# Mutating an antibody Fv against an anti-sigma factor antagonist

The starting design was an antibody Fv modelled against an anti-sigma factor antagonist from Micrococcales, possibly a single domain of it. All structures and binding outcomes here were computed, and none was measured.

Target sequence: MDTPLATLRPTPSAEVHTSPSHTILTLRGEIDAASAPDFAAAVTAAEQAARPTTVHAGAVTFMDSSGIALLARLATRTPGRLRLVDPPEVVQFLLSVTRIGDMVEIVAGGDSAT

Starting design: VH: QVQLVQSGAEVKKPGSSVKVSCKASGGTFSNYAISWVRQAPGQGLEWMGWILPFDGKTNYAQKFQGRVIITADESSNTAYMELNSLKSEDTAVYYCAKGLDSDDGLIALDIYNGLEIWGQGTMVTVSS VL: DIVLTQTPLSLPVSLGDQASISCRSSQSLPSRSSYNYRHWYLQKPGQSPKLLIYKASNRASGVPDRFSGSGSGTDFTLKISRVEAEDLGVYFCSQVPFYGIRTFGAGTKLELK

Here is the predicted structure of the unmutated complex.
């Protein structure tokens, strides 16, 4: 397998937008133990909002167990099934080898903009 | 503490199959992956694949795709590796191994970790 | 396929020497954190491999502090600060770059001069 993610390395970052009916969390870059602090405030804000939550993952370039733990935390602390938009193959693989995959709904970007 | 005990040595003819067992004791069998690694005489280590016992999910090295079948039986805490269409170059010691537990306790992420616990190895000789 | 090139293949030493074994990945990994999944094993004659270093620089249980692992980019290194007789054997580097797929180097035989 060639290195499918080798050409783009966005800076780790997270944005959160909360409306009365839902929360949108956008994640970018590598999500691992070294970058977890860069995501912490946005994840906490999404948990505190306690709304149905959609995570946009199309700009995520890597994820390890630290990233999966963040998704598990969101899934258990927000209402309904956590929606995950455009996760790259590396994220989908981690969901498939853990039981966290049962806690999320994977959606295509056109379906889930809100 | 986890221990892995493998079945005994086998002598096989080309074209036949072999099935090696790996019985685990200790820990919770459904919570960790079992990897298979072989070593031809005088040669290095070659990863063959792993299995997640809790749902039977496997991943195989490309070289063995189509010839290897790895299975697990939770009722007996035993994993199996079957290699089909044997050739003389399949003569090797076959090991099962378990990785270190993941730091955060997430099931099966030990597939990335160092292989801490190894079986004693099973010599499979393929000769006419 | 990603290939790990291990050098040297044979390393003659005297007891008490410092030893250094290198591994190089044939391809860059997709992220900085992917380089964490690099491991080292020692195999003594007639034995199963034994884990020495896991996740780049962590010593496995019971491994003396004379063993250390480090890396830079596609290259990673095992150092033994003072070789003892029980350190003799074949050392293998290993990498798990994607999806739980493991690769091993060809091995380095650490042996007495």
């Amino acid at each position: 397998m060639d290195t499918p993610l080798a050409t783009l390395r966005p800076t780790p970052s997270a944005e959160v937008h909360t409306s009365p009916s839902h929360t949108i969390l956008t994640l970018r870059g590598e999500i691992d133990a070294a970058s977890a602090p860069d995501f912490a405030a946005a994840v906490t804000a999404a948990e505190q909002a306690a709304r149905p939550t959609t995570v946009h993952a199309g700009a995520v370039t890597f994820m390890d167990s630290s990233g999966i733990a963040l998704l598990a935390r969101l899934a258990t602390r927000t209402p309904g099934r956590l929606r995950l938009v455009d996760p790259p193959e590396v994220v989908q693989f981690l969901l498939s080898v853990t039981r966290i995959g049962d806690m999320v709904e994977i959606v295509a970007g056109g379906d889930s903009a809100t | 503490q986890v221990q892995l005990v493998q079945s005994g040595a086998e002598v096989k003819k080309p074209g036949s199959s072999v099935k090696v067992s790996c019985k685990a004791s200790g820990g919770t069998f459904s919570n960790y992956a079992i990897s298979w690694v072989r070593q031809a005489p005088g040669q290095g280590l070659e990863w063959m694949g792993w299995i997640l016992p809790f749902d039977g999910k496997t991943n195989y090295a490309q070289k063995f795709q189509g010839r290897v079948i790895i299975t697990a039986d939770e009722s007996s805490n035993t994993a199996y590796m079957e290699l089909n269409s044997l050739k003389s170059e399949d003569t090797a010691v076959y090991y099962c191994a378990k990785g270190l537990d993941s730091d955060d306790g997430l099931i099966a992420l030990d597939i990335y970790n160092g292989l801490e616990i190894w079986g004693q190895g099973t010599m499979v000789t393929v000769s006419s | 396929d990603i290939v790990l090139t291990q050098t040297p293949l044979s390393l003659p030493v005297s007891l008490g020497d410092q030893a250094s074994i290198s591994c190089r990945s044939s391809q860059s990994l997709p992220s900085r954190s992917s380089y964490n999944y690099r491991h080292w094993y020692l195999q003594k004659p007639g034995q199963s491999p034994k884990l020495l270093i896991y996740k780049a620089s962590n010593r496995a249980s019971g491994v003396p502090d004379r063993f250390s692992g480090s890396g830079s980019g596609t290259d990673f290194t095992l150092k033994i600060s003072r070789v003892e007789a029980e350190d003799l054997g074949v050392y293998f580097c290993s990498q798990v770059p994607f999806y739980g797929i493991r690769t091993f180097g060809a091995g380095t035989k650490l042996e007495l001069k």

Numbering runs sequentially along each chain, and antibody residues are marked heavy or light.

The heavy chain covered a hydrophobic helical face, with heavy W50, L52, K57, I111 and Y112 gathered around target F93, L94 and V97. Heavy F54 and I107 lay against target R99, while heavy D104, L106 and L109 met target S65 on another helix. Light S31, R32 and S33 faced target E30, D32 and F62, and light Y99 rested on target E89 and F93. Each design was compared with its parent sequence, the best one up to that point.

## Design 1: heavy D55N, D104N and I111L

Together these mutations were predicted to be neutral. Heavy N55 and N104 gained hydrogen bonds to the backbones of target S96 and S65, respectively, and heavy L111 covered target F93 and V97 as isoleucine had. The added bonds brought no evident advantage, and the parent sequence stayed.

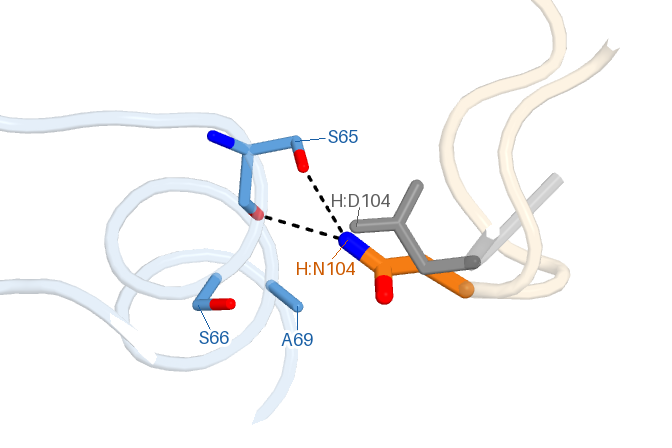
Heavy D104N beside target S65, S66 and A69, with the old side chain gray, the new one orange and the target blue. Each close-up shows one of several predicted models, with close polar atoms joined by dashes; only those that persist from model to model count as bonds in the text.

## Design 2: heavy K57P, light R32K and Y99K

Computed binding went down sharply. In the parent sequence, heavy K57 touched target V97, light R32 made a backbone hydrogen bond to target E30, and light Y99 lay on target E89 and F93. The variant could not be placed reliably, so the lost aromatic ring and a proline-distorted loop were only possible causes.

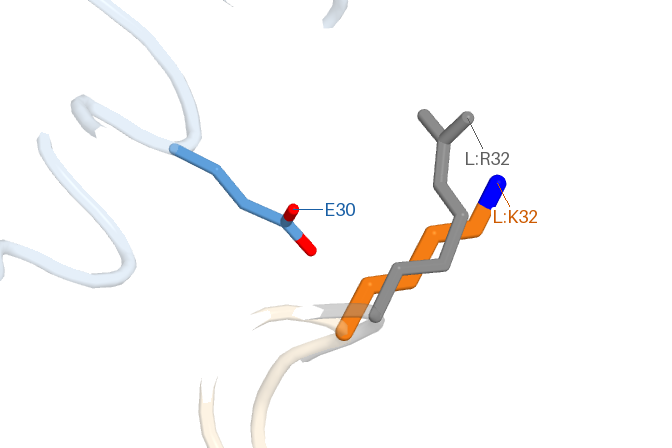
Light R32K near target E30, with the variant overlaid on the parent's pose.

## Design 3: heavy D104N and I107P, light F98Y

This design scored level with the parent sequence and was set aside. Heavy N104 bonded to the backbone of target S65, while heavy L106 lost its packing there. Heavy P107 gave up isoleucine's contact with target R99 and only grazed target V97 and T98. Neither ring at light 98 engaged the target steadily.

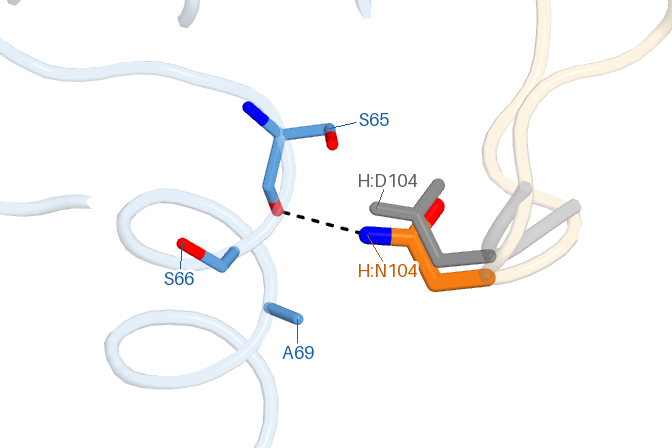
Heavy D104N with target S65, S66 and A69.

## Design 4: heavy L106Q, light S31P and Y99F

The combination was predicted to be strongly deleterious. It altered three contact sites: heavy L106 on target S65 and I68, light S31 on target E30 and F62, and light Y99 on target E89 and F93. With no dependable model of the complex, the loss could not be traced to any one of them.

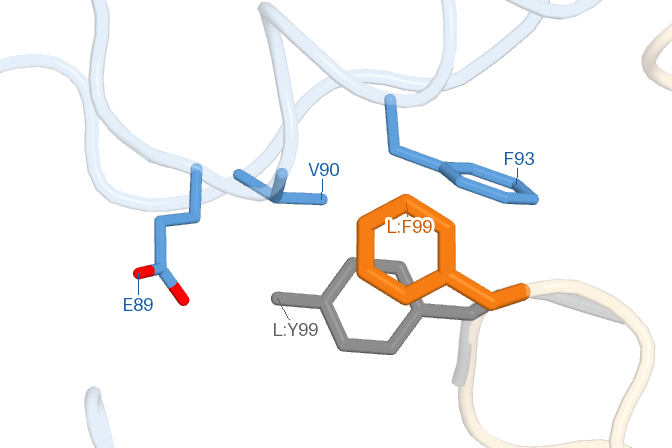
Light Y99F superimposed on the parent's pose, near target E89, V90 and F93.

## Design 5: heavy K57G and Y112F, light F98Y

The variant scored below the parent sequence. Heavy K57 had touched target V97, heavy Y112 had covered target F93 and L94, and light F98 had lacked a steady partner. Glycine may have removed packing or loosened its loop, but the new pose was too uncertain to tell.

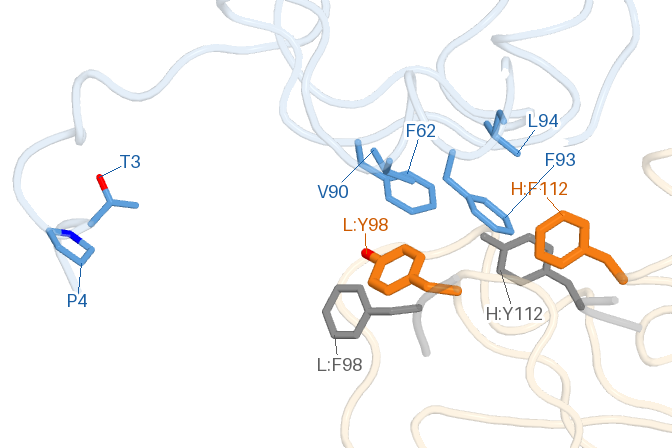
Light F98Y and heavy Y112F with target residues including F62, V90, F93 and L94.

## Design 6: heavy I107P

Alone, this mutation was predicted to be harmless, and it was not retained. Proline merely brushed target V97, T98 and R99, whereas isoleucine had packed against the arginine. Heavy A108 settled onto target V97, perhaps compensating.

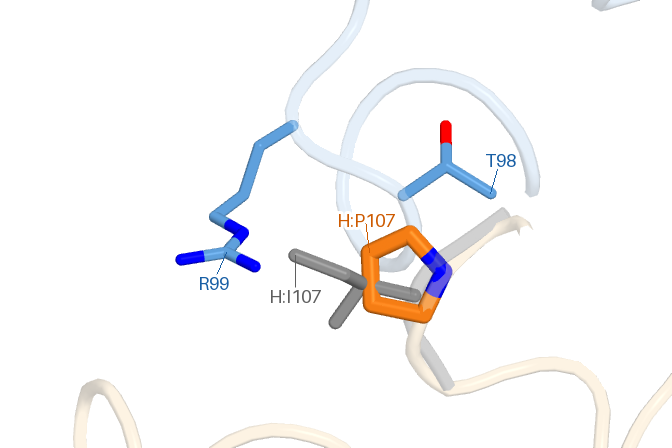
Heavy I107P beside target T98 and R99.

## Design 7: heavy D104N and A108G, light F98Y

Computed binding went up, and this became the parent sequence. The hydrogen bond from heavy 104 moved to the backbone of target S65, and heavy L106 lost its packing on that serine. Heavy G108, like alanine, only skimmed target V97, and light Y98 found no steady partner.

These contacts did not explain the gain. The other two mutations had appeared in neutral design 3, hinting that glycine's backbone freedom mattered.

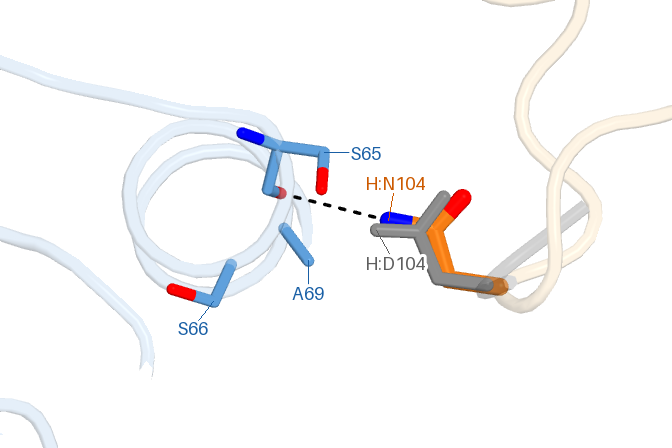
Heavy D104N near target S65, S66 and A69.

## Design 8: heavy N104Y

The mutation was predicted to be neutral, so asparagine stayed. Tyrosine exchanged the hydrogen bond to the target S65 backbone for packing across target S65, S66 and A69, and heavy L106 regained target S65. Broader packing apparently offset the lost bond.

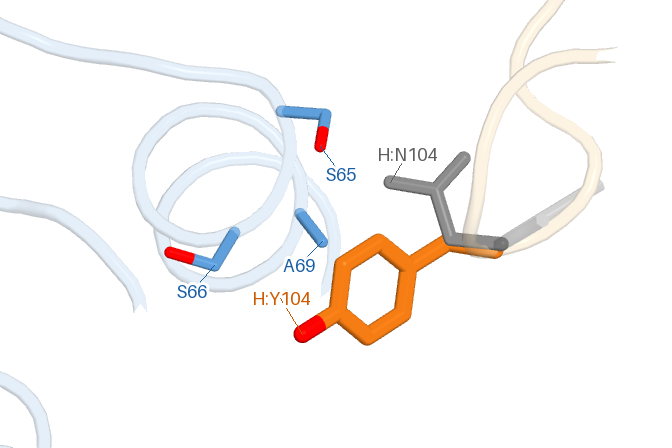
Heavy N104Y alongside target S65, S66 and A69.

## Design 9: heavy I107P

This time proline was expected to help, and it was carried forward. It lay against both target T98 and R99, where isoleucine had reached only the latter, and heavy N31 gained a hydrogen bond to target R99.

This sequence differed from design 3 only by heavy A108G. A flexible neighbour may therefore have let the rigid proline sit closer to the target.

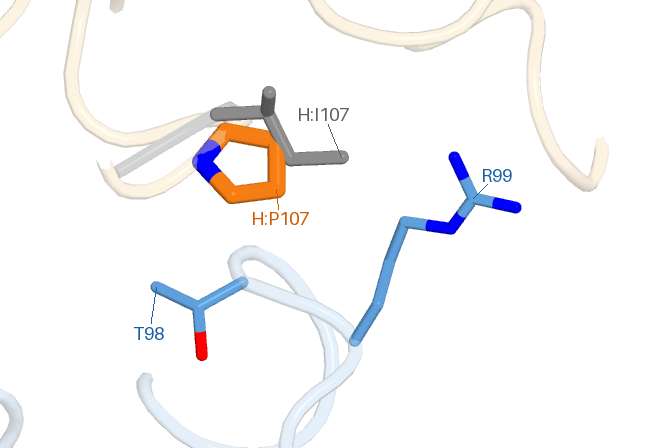
Heavy I107P with target T98 and R99.

## Design 10: light R32K

Computed binding held steady, and arginine was kept. Both side chains were positive and made only glancing contact with target E30. Light P30 lost its packing on target F62 at no apparent cost.

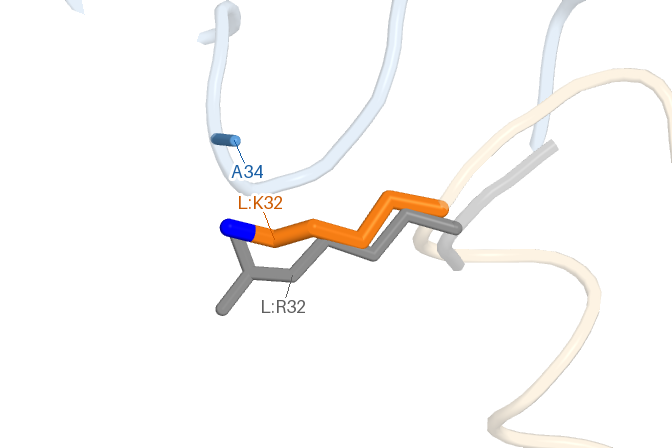
Light R32K near target A34.

## Design 11: heavy P107L

Leucine was expected to hurt and was dropped. It kept the contact with target R99 but lost target T98, and heavy K57 left target F93. New hydrogen bonds from light P30 and S31 to target R9 and E30 did not make up the difference. Proline's shape seemed to matter more here than hydrophobic bulk.

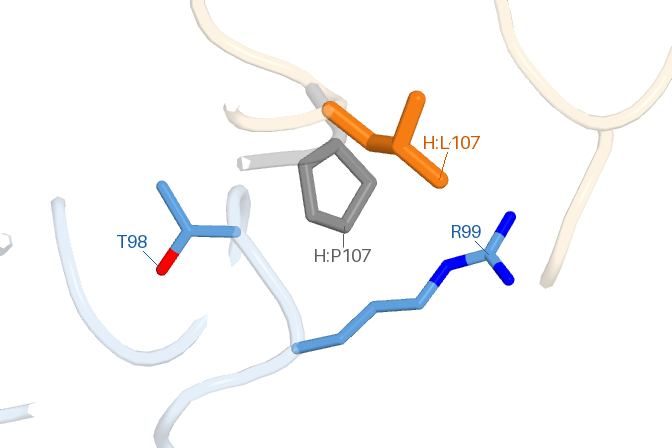
Heavy P107L next to target T98 and R99.

## Design 12: heavy S102D and Y112F, light Y98V

This design scored above the parent sequence and replaced it. Two positions without steady contacts joined the interface: heavy D102 hydrogen-bonded to target S65, and light V98 nestled against target F62 and V90. Heavy F112 covered target F93 and L94, whereas the parent's tyrosine reached only the former. Heavy N104 traded its backbone bond for another hydrogen bond to target S65, and heavy L106 returned to that serine.

Valine and phenylalanine plausibly suited the nonpolar patch better than two tyrosines, and aspartate is a good acceptor for serine, but no mutation was tested alone.

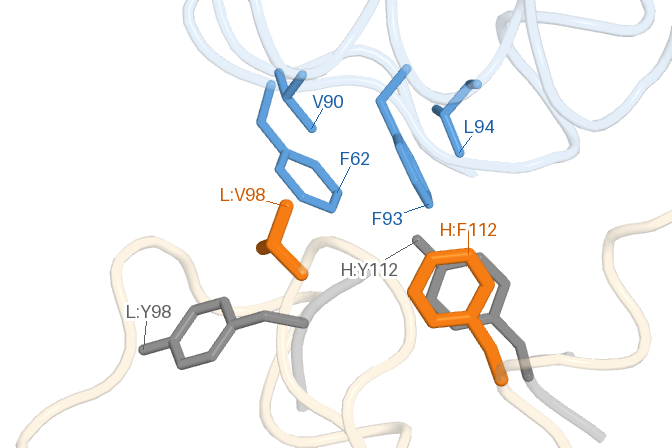
Heavy Y112F and light Y98V among target F62, V90, F93 and L94.

## Design 13: heavy N31D, F54S and N104D

These mutations were predicted to be harmful. Heavy D31 lost asparagine's hydrogen bond to target R99, and the small heavy S54 hardly reached that arginine, which phenylalanine had covered. Heavy D104 lost the bond to target S65, possibly through repulsion from heavy D102, since aspartate had made such a bond in the starting design.

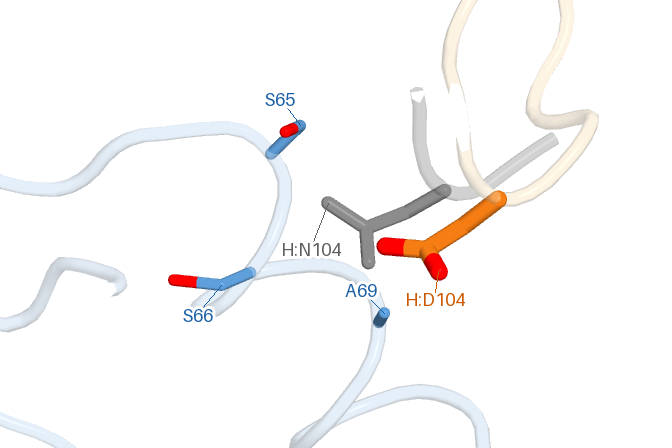
Heavy N104D with target S65, S66 and A69.

## Design 14: heavy F54M and L106E, light R32Q

Computed binding went down. Heavy M54 kept target R99 and added target T98, which heavy P107 lost. Heavy E106 retained target I68 but traded target S65 and A69 for T98. Light Q32 replaced a salt bridge to target E30 with a backbone hydrogen bond, while removing a like charge near target R9. Placing a carboxylate in leucine's largely nonpolar site was a plausible cost, though not an isolated one.

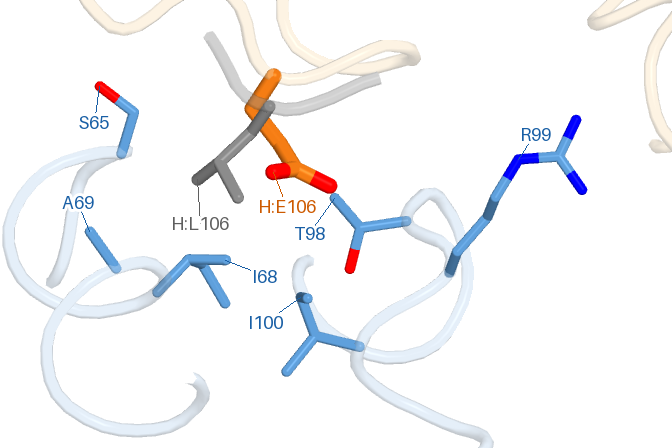
Heavy L106E amid target S65, I68, A69, T98, R99 and I100.

## Design 15: heavy P107F and L109I, light Y99L

The variant scored far below the parent sequence. Heavy F107 leaned on target R99 instead of T98, heavy I109 preserved leucine's contacts with target S65 and T98, and light L99 held target F93 but lost E89. Losing the proline or the tyrosine could have contributed, although these modest contact changes did not explain so large a fall.

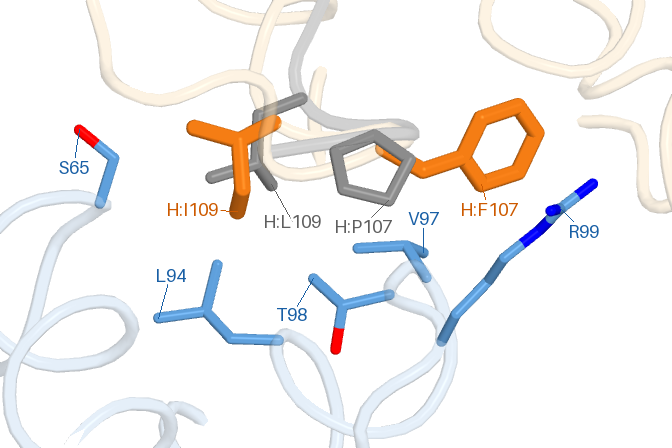
Heavy L109I and P107F with target S65, L94, V97, T98 and R99.

## Design 16: light P30R

The mutation was predicted to be neutral and was not kept. Proline had no steady target contact, and arginine only grazed target E30, forming no salt bridge despite the opposite charge.

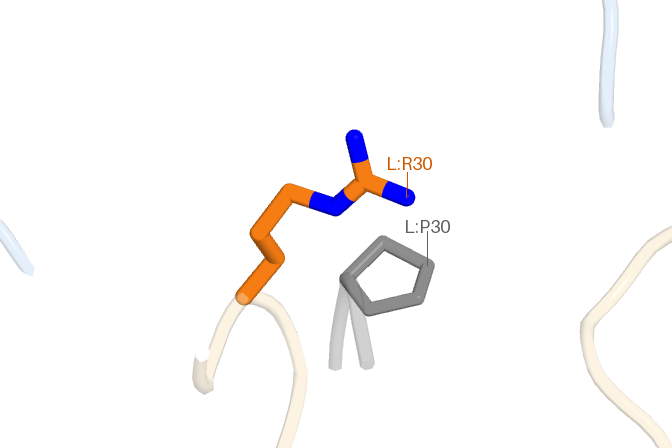
Light P30R, with no target residue close enough to draw.

## The resulting sequence

Design 12 was the best overall, with computed binding far above the start and a confidently predicted interface. It carried heavy S102D, D104N, I107P, A108G and Y112F, plus light F98V.

Final sequence: VH: QVQLVQSGAEVKKPGSSVKVSCKASGGTFSNYAISWVRQAPGQGLEWMGWILPFDGKTNYAQKFQGRVIITADESSNTAYMELNSLKSEDTAVYYCAKGLDDDNGLPGLDIFNGLEIWGQGTMVTVSS VL: DIVLTQTPLSLPVSLGDQASISCRSSQSLPSRSSYNYRHWYLQKPGQSPKLLIYKASNRASGVPDRFSGSGSGTDFTLKISRVEAEDLGVYFCSQVPVYGIRTFGAGTKLELK

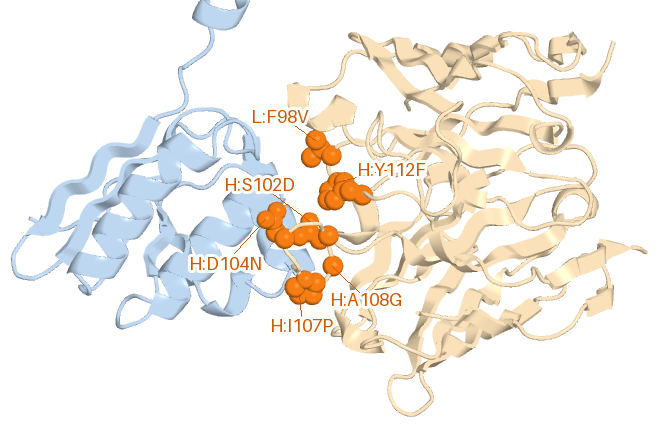
The whole final complex, with the target pale blue, the antibody pale orange and side chains changed from the start as orange spheres.

## What this target wanted from a binder

The predictions favored nonpolar cover over target F62, V90, F93, L94 and V97, supplied by aromatic heavy W50 and F112 and by aliphatic heavy L52, heavy I111 and light V98. They also favored keeping light Y99 against target E89 and F93. Every large loss included its replacement, though always alongside other mutations.

Around target S65, the preferred arrangement combined hydrogen-bonding heavy D102 and N104 with leucines at heavy 106 and 109. Target T98 suited proline at heavy 107 when glycine followed it. Target R99 was held by aromatic heavy F54 and neutral, polar heavy S30 and N31. Light S31, R32 and S33 provided a polar edge against acidic target E30 and D32, with lysine tolerated at light 32.

The predictions argued against leucine in place of heavy P107. Less certainly, because the mutations came in groups, they disfavored phenylalanine there, polar or charged replacements for heavy L106, added acids at heavy 31 or at heavy 104 alongside D102, a small residue at heavy 54, and glycine or proline at heavy 57.